A glutamate stood on one of the target's helices, offering a negative charge and hydrogen-bond acceptors beside a patch of leucines. The target was UPF0235 protein DMG21_15615 from an Acidobacteriota bacterium, possibly just one domain of it, and the binder was a nanobody. All the structures and binding effects here were model predictions, and experiments might tell a different story.

The target sequence was: MTDFRIEGKNLTFWVTVKPKSSRERLSTSSSGELCLAVHAPPVEGLANQACVRLLAESLGLPKNSIAIVAGRRSRRKLIRISGNACAGALSKLKALAGEGRSNR

The starting nanobody was: EVQLVESGGGLVQAGGSLRLSCAASGSISSFRLMGWYRQAPGKQRVVVASISLSGITLYSNSVKGRFTISRDNAKNTVYLQMNSLKPEDTAVYYCWLTSASTREYWGQGTQVTVSS

Folding the sequences together gives this model.
């Protein structure tokens, strides 16, 4: 289960990056884990750049509002979205993950 | 100034299909994101699907596999093909677009009602 943490104007959450993918996308696994499929090879700088770019494009955010704050050398990365973009990003991410709560 | 024209909503039986369209006109030549939100009775408005200028899609988990979003950049139009509709898909569906300057534009909404 993906935990979204909000502290002030910072939203943090974990993602798992899948490098060398044929198609780039942001999705959830059956267990609710956020996954980023990227074309980039599993090389730290390339994978990290692809991760930030894909999040920015998928969520409609400036790249400079997104940082990797843990796991820069790991497929599992802690993302921070900062500033006024947090509320809109959280809403989109919750719909992606939280709509898995279809037990209404 | 940007004007949004939505179409395609209505009443359909469970298991049926509908196709929503939203065409944008006016002073904006391209949009960073185009997409659809919905608001069910008594619930908050939530994203259904979005598609970026380069074609990267995002779907809420509840519609993945059933709904397909696409866009025609030449016509500034976004489409939502809704298949295998369920009563829980009943909502007002809003076209939603963002410009490169991150300004948001919202349609007036179109009712989709799925009867059991």
């Amino acid at each position: 289960m993906t935990d979204f943490r909000i502290e002030g104007k910072n939203l943090t959450f974990w993602v798992t990056v899948k490098p060398k993918s044929s198609r780039e996308r942001l999705s959830t696994s059956s267990s609710g884990e956020l996954c980023l499929a990227v074309h980039a090879p599993p090389v730290e700088g390339l994978a990290n750049q692809a991760c930030v770019r894909l999040l920015a494009e998928s969520l409609g955010l400036p790249k400079n509002s997104i940082a990797i704050v843990a796991g820069r050398r790991s497929r599992r990365k802690l993302i921070r979205i900062s500033g006024n973009a947090c509320a809109g990003a959280l809403s989109k991410l919750k719909a992606l993950a939280g709509e898995g709560r279809s037990n209404r | 100034e940007v004007q949004l024209v939505e179409s395609g909503g209505g009443l359909v039986q469970a298991g049926g299909s509908l196709r929503l369209s939203c065409a944008a006109s006016g002073s904006i030549s391209s949009f960073r994101l185009m997409g659809w939100y919905r608001q069910a009775p008594g619930k908050q408005r939530v994203v259904v699907a979005s598609i970026s200028l380069s074609g990267i899609t995002l779907y809420s988990n509840s519609v993945k596999g059933r709904f397909t979003i696409s866009r025609d950049n030449a016509k500034n139009t976004v489409y939502l093909q809704m298949n295998s509709l369920k009563p829980e898909d009943t909502a007002v569906y809003y076209c939603w677009l963002t410009s490169a300057s991150t300004r948001e534009y919202w349609g007036q909404g179109t009712q989709v009602t799925v009867s059991s």

Residues were numbered sequentially along each chain, without an antibody scheme. That glutamate was the target's E57, and the nanobody met it with S52, S54 and I56 of CDR2. In CDR1, R32 lay against the target's loop residue G60. On another target helix, K92 was flanked by the binder's V47 and W96, while A95 met the binder's S60 and N61.

Each mutant was built on the best design so far, which I will call the reference, and replaced it only by doing better. All changes were in the binder.

We began with S52P. The CDR2 serine had rested against the target's E57 and hydrogen-bonded to it. This mutant was predicted to destabilize the complex, and it could not be placed reliably on the target. Proline has neither a hydroxyl nor a backbone NH, so the lost hydrogen bond was a likely cause.

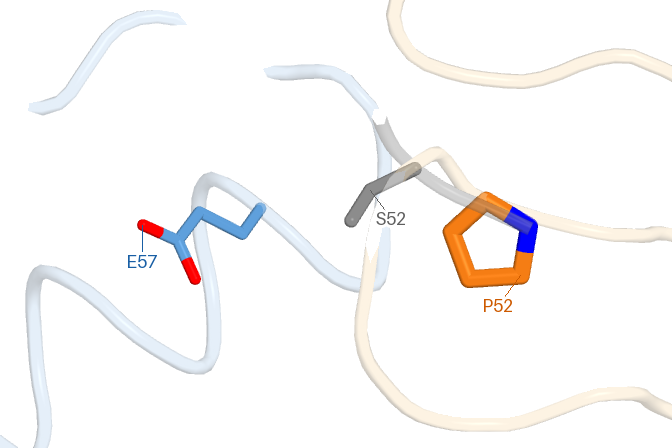
S52P beside the target's E57, with the old side chain in gray, the new one in orange and the target in blue. These views use one predicted model apiece and draw its polar contacts as dashes; the text goes by what most predictions agree on, which may be fewer bonds.

Next came S52G/S54K/L58F, all in CDR2. Both serines had hydrogen-bonded to the target's E57, and the leucine had grazed its L26, S58 and L59. The mutant underperformed in silico, with no dependable binding geometry. Removing both hydroxyls may have loosened the hold on the glutamate, though no individual change could be blamed.

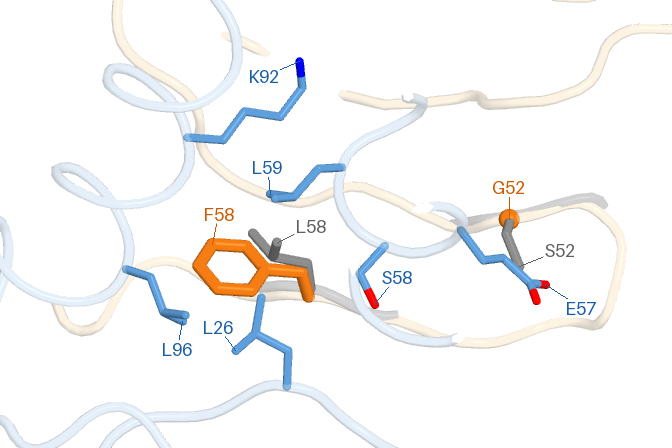
L58F and S52G overlaid on the earlier pose, near the target's L26, E57, S58 and L96.

L33Y moved us to CDR1, where the leucine had lightly brushed the target from E57 through G60, and also at K92. The change was expected to reduce affinity. The mutant's placement was uncertain, perhaps because a long, rigid ring did not fit where the helix gave way to a loop.

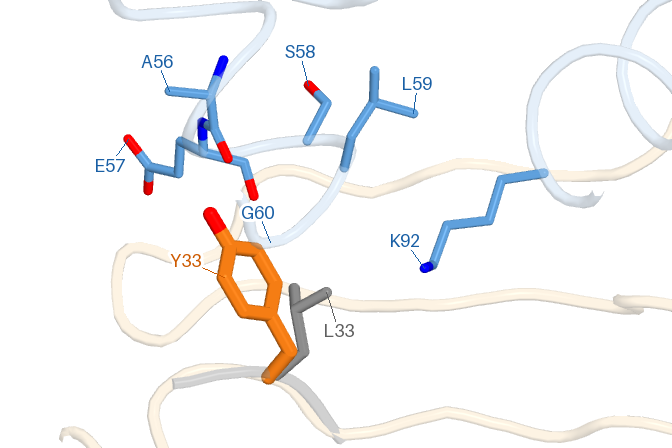
L33Y overlaid on the earlier pose, with the target's A56 through G60 and K92.

L33A/L53S/R103E shortened the same leucine and altered a CDR2 and a CDR3 residue, neither of which had touched the target consistently. Together they were predicted to destabilize the complex, and no convincing arrangement emerged. Only L33 had been in contact, which made it a suspect, but the other changes could have acted indirectly.

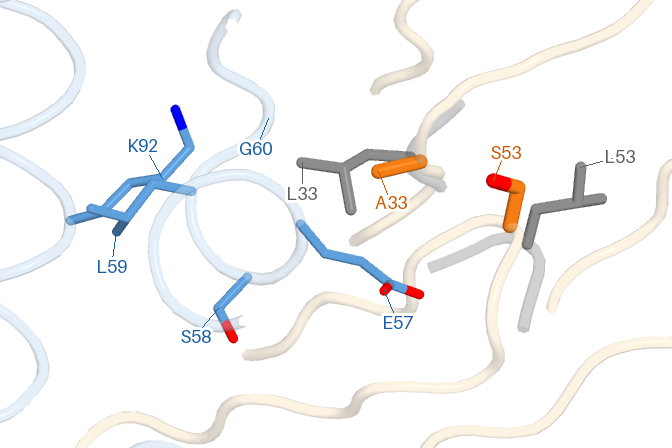
L33A and L53S overlaid on the earlier pose, with the target's E57 through G60 and K92.

S52V replaced the serine that bonded to the target's E57 with a small, branched hydrocarbon. It underperformed in silico, leaving the docking unresolved. Like proline, valine offers no side-chain donor to a carboxylate, which again pointed toward the hydroxyl.

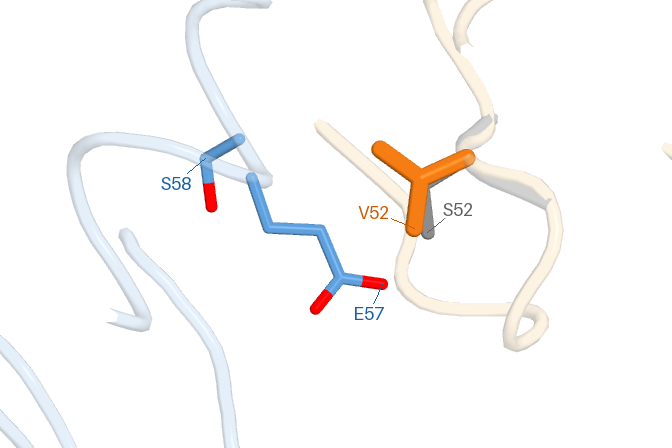
S52V overlaid on the earlier pose, beside the target's E57 and S58.

With L33G, the side chain that had skimmed the end of the target's E57 helix was removed altogether. The model pointed to reduced affinity and gave no trustworthy complex. Since both tyrosine and glycine fared worse, the position seemed to need filling, within limits.

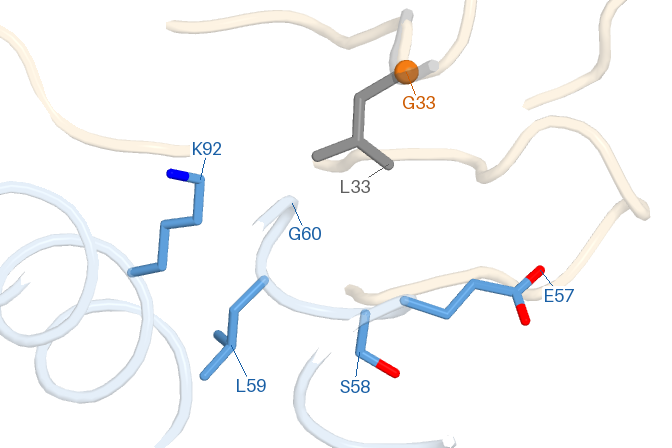
L33G overlaid on the earlier pose, facing the target's E57 through G60 and K92.

L33V put a shorter aliphatic group in place of that leucine, near the target's L59, G60 and K92. This mutant was predicted to destabilize the complex, and its position on the target remained doubtful. Hydrophobic character alone was apparently not enough.

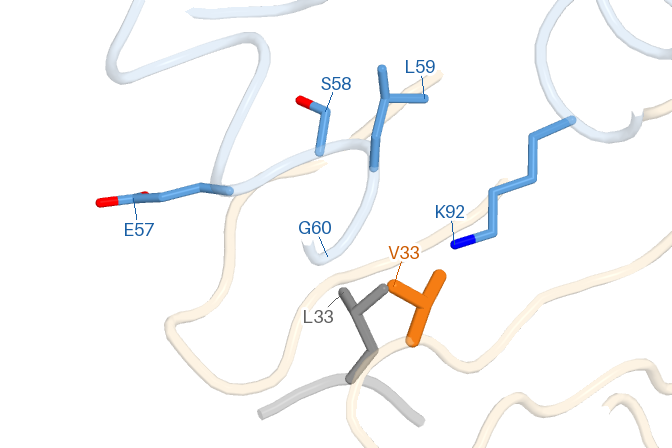
L33V with the target's E57 through G60 and K92.

Next door in CDR1, R32Y exchanged the arginine lying against the target's G60 for an aromatic residue. In silico, it underperformed the reference. No reliable pose was found, so the contacts offered no explanation, although a stiff ring might sit awkwardly against this loop.

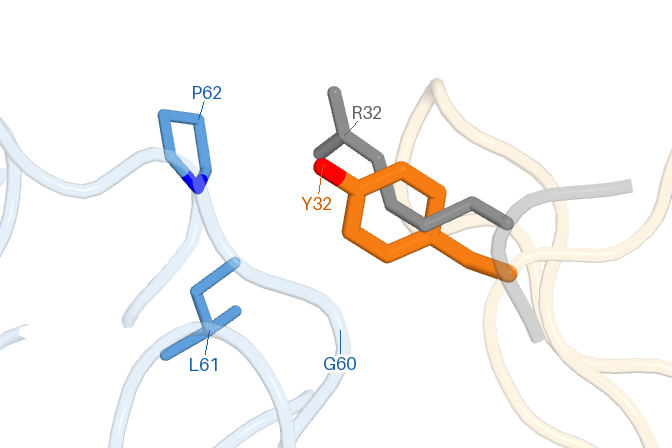
R32Y beside the target's G60, L61 and P62.

R32Y/L58H/Y59F combined that change with two in CDR2. The binder's L58 had grazed the target's L26, S58 and L59, and its Y59 had just reached the target's L96. The combination was expected to reduce affinity and did not dock convincingly. R32Y had already done poorly alone, so we learned little about its companions.

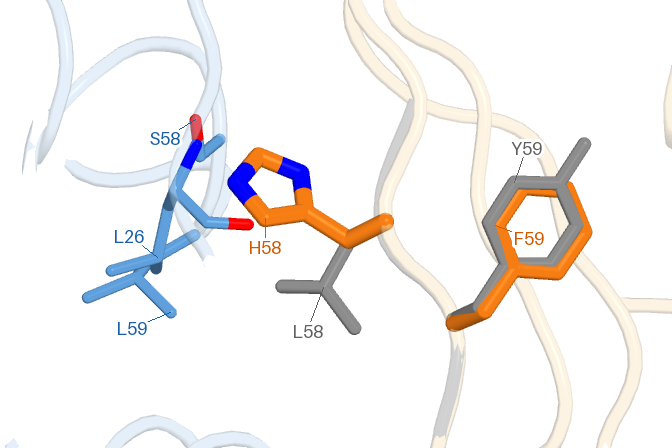
L58H and Y59F overlaid on the earlier pose, near the target's L26, S58 and L59.

L33I kept the size of the leucine by the target's G60 and K92 but moved its branch closer to the backbone. It underperformed in silico, again without a well-defined complex. Because these residues are isomers, the result suggested that leucine's particular shape mattered, however light its contacts had looked.

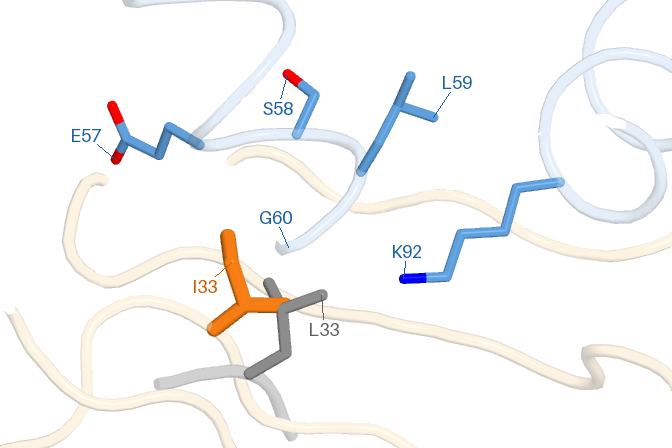
L33I with the target's E57 through G60 and K92.

L58E introduced a negative charge where the CDR2 leucine had skimmed the target's L26, S58 and L59. Destabilization of the complex was predicted, and the binding mode became unclear. A carboxylate among leucines would probably give up water with little in return.

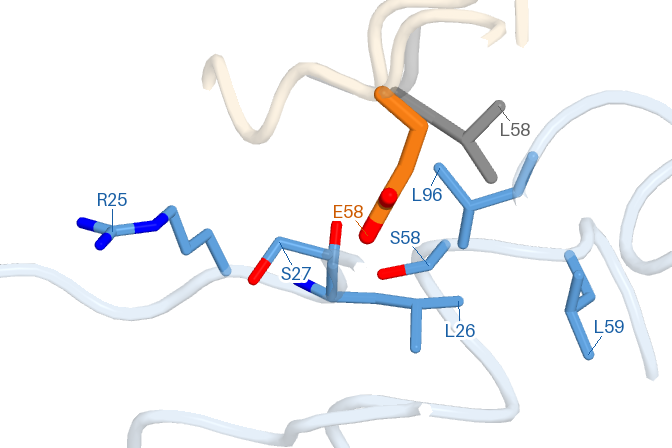
L58E overlaid on the earlier pose, near the target's L26, S58, L59 and L96.

R32P put a proline in place of the arginine that leaned on the target's G60. This mutant performed about the same in silico, so the starting design remained the reference. The proline made no lasting contact with the target. Arginine's contact therefore looked dispensable, and tyrosine's trouble probably came from something it added.

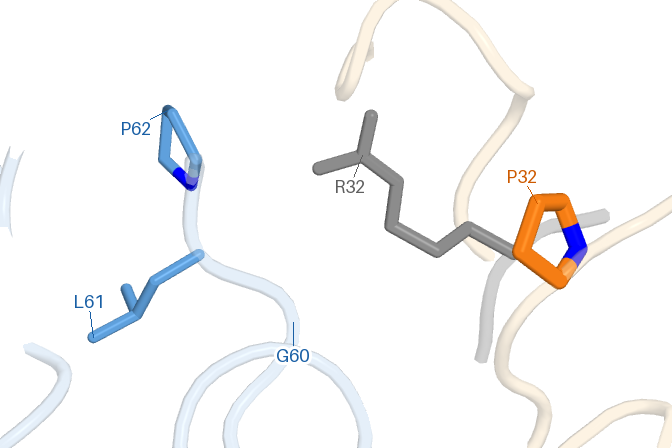
R32P beside the target's G60, L61 and P62.

S54R lengthened a CDR2 serine that had hydrogen-bonded to the target's E57 and gave it a positive charge. The change was predicted to stabilize the complex, and this mutant became the reference. The arginine formed salt bridges with the target's E24 and E57. Its reach and charge plausibly suited this acidic edge of the site better than a short hydroxyl did.

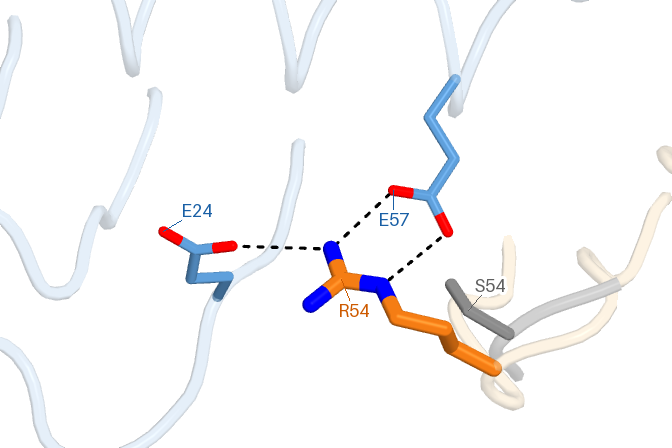
S54R with the target's E24 and E57.

On that background, S50E replaced a CDR2 serine that had only brushed the target's S58. Affinity was expected to fall, and the mutant could not be positioned with confidence. Despite the nearby target K92, burying an acid here may have cost more than any charge pairing could repay.

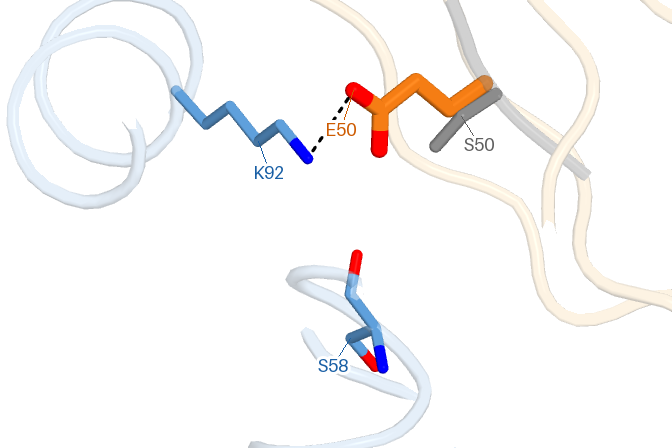
S50E near the target's S58 and K92.

S52N/R54P/T57W altered CDR2 more widely. S52 had bonded to the target's E57, R54 had paired with its E24 and E57, and T57 had grazed its L26. This mutant underperformed by a wide margin in silico and had no credible pose. Disturbing both polar partners of the glutamate was a likely reason, though proline or tryptophan could also have distorted the loop.

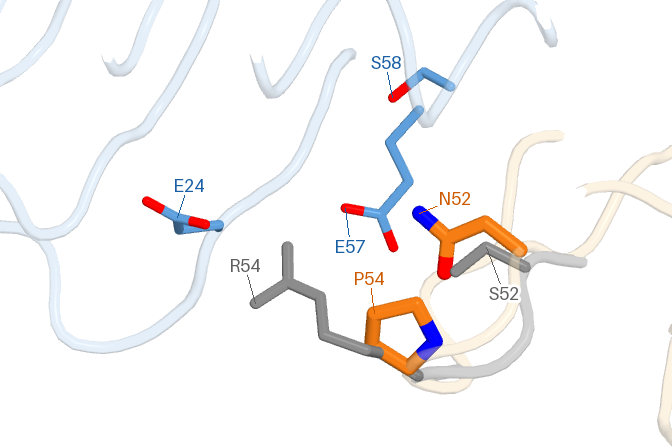
S52N and R54P overlaid on the earlier pose, with the target's E24, E57 and S58.

S50W/L53G/T57E also lay entirely in CDR2. S50 had brushed the target's S58, L53 had made no consistent contact, and T57 had grazed the target's L26. The mutant was predicted to stabilize the complex greatly, and it became the reference.

The new W50 hydrogen-bonded to the backbone of the target's S58 and packed against its K92 and L96. G53 lightly touched the target's E57, while the binder's own new glutamate found no regular partner. In CDR1, R32 and L33 gained packing against the target's G60, and L33 against K92 as well. Tryptophan offers a broad nonpolar face and an NH donor, so it could plausibly bridge the helices in a way serine and glutamate could not. Still, it was never tested alone, and the credit belonged to the three changes together.

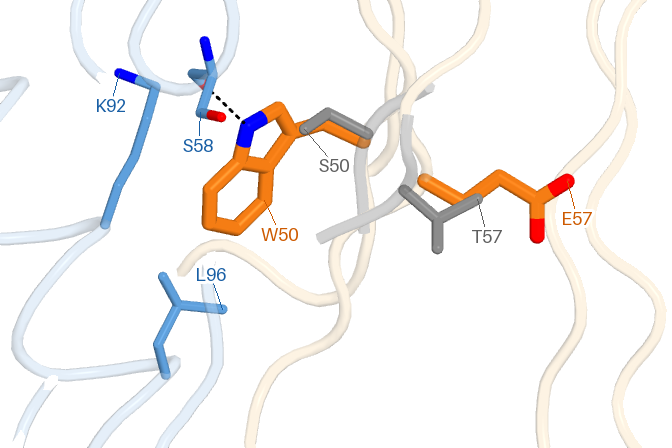
S50W and T57E, with the target's S58, K92 and L96.

Y59H then replaced the CDR2 tyrosine that just reached the target's L96. It outperformed the reference in silico and was carried forward. Histidine touched L96 just as lightly, and the binder's R54 lost its salt bridge to the target's E57, so the contacts did not explain the gain.

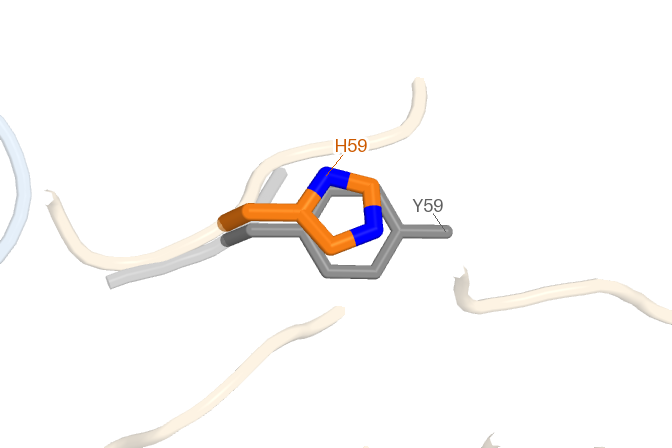
Y59H, with no target residue close enough to be drawn.

R54K exchanged one basic residue for another. By this point the arginine lay against the target's E57 and hydrogen-bonded to it through the backbone. Expected affinity was essentially unchanged, and the reference kept its arginine. Lysine made the same contacts, which suggested that either long, basic side chain could serve.

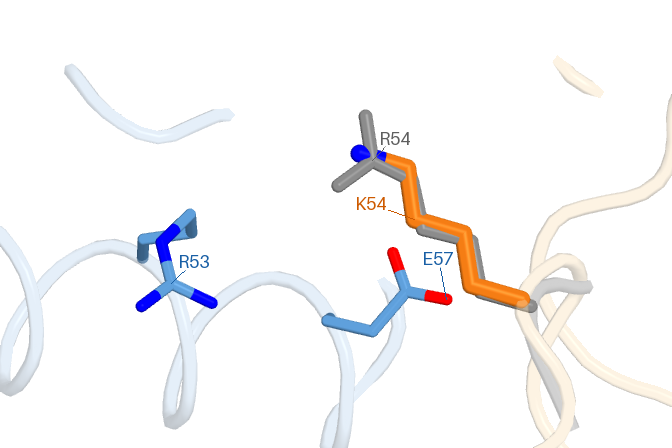
R54K with the target's R53 and E57.

L33I/S52N/G53L spanned CDR1 and CDR2. L33 had been packing against the target's L59, G60 and K92, S52 had bonded to its E57, and G53 had lightly touched that glutamate. A large destabilization of the complex was predicted, and no reliable placement remained. L33I had already fared poorly alone, and asparagine might have crowded the glutamate, but the contributions could not be separated.

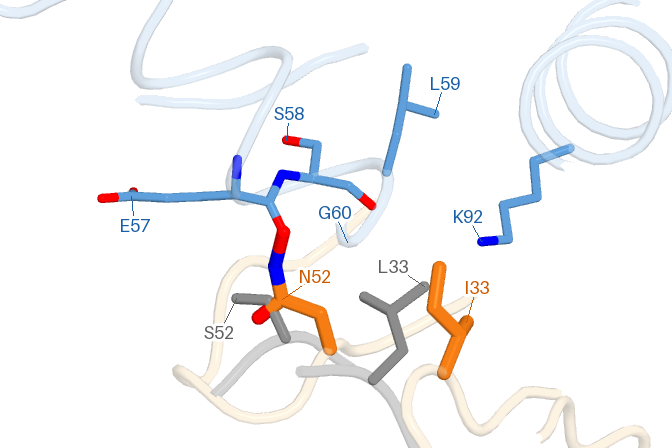
L33I and S52N, with the target's E57 through G60 and K92.

The best design overall thus carried S50W/L53G/S54R/T57E/Y59H. It far outperformed the starting nanobody in silico, and its interface was modelled with confidence.

Its sequence was: EVQLVESGGGLVQAGGSLRLSCAASGSISSFRLMGWYRQAPGKQRVVVAWISGRGIELHSNSVKGRFTISRDNAKNTVYLQMNSLKPEDTAVYYCWLTSASTREYWGQGTQVTVSS

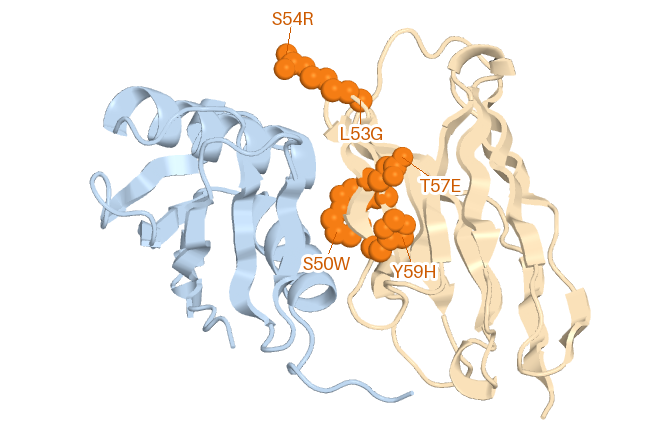
The whole final complex, with the target in pale blue, the binder in pale orange and the side chains that differ from the start as orange spheres.

So what did this target want from a binder? Around its E57, the predictions favored a small hydroxyl at binder position 52 and a long, basic residue at 54, with I56 packed alongside. Toward its S58, K92 and L96, they favored tryptophan at 50, at least in company with glycine at 53 and glutamate at 57. They favored leucine at 33, against the target's L59, G60 and K92, and retained leucine at 58, which ended up against its L26, S58 and L96. Histidine was preferred to tyrosine at 59, for unclear reasons. The binder's V47 and W96 on the target's K92, and its S60 and N61 on A95, persisted but were never varied.

The predictions argued against giving up the serine at 52, changing the size or branching of the leucine at 33, placing tyrosine at 32, or putting an acid at 50 or 58. Overall, they favored polar and basic partners around the target's glutamate, with closely fitted nonpolar side chains across the neighboring surface.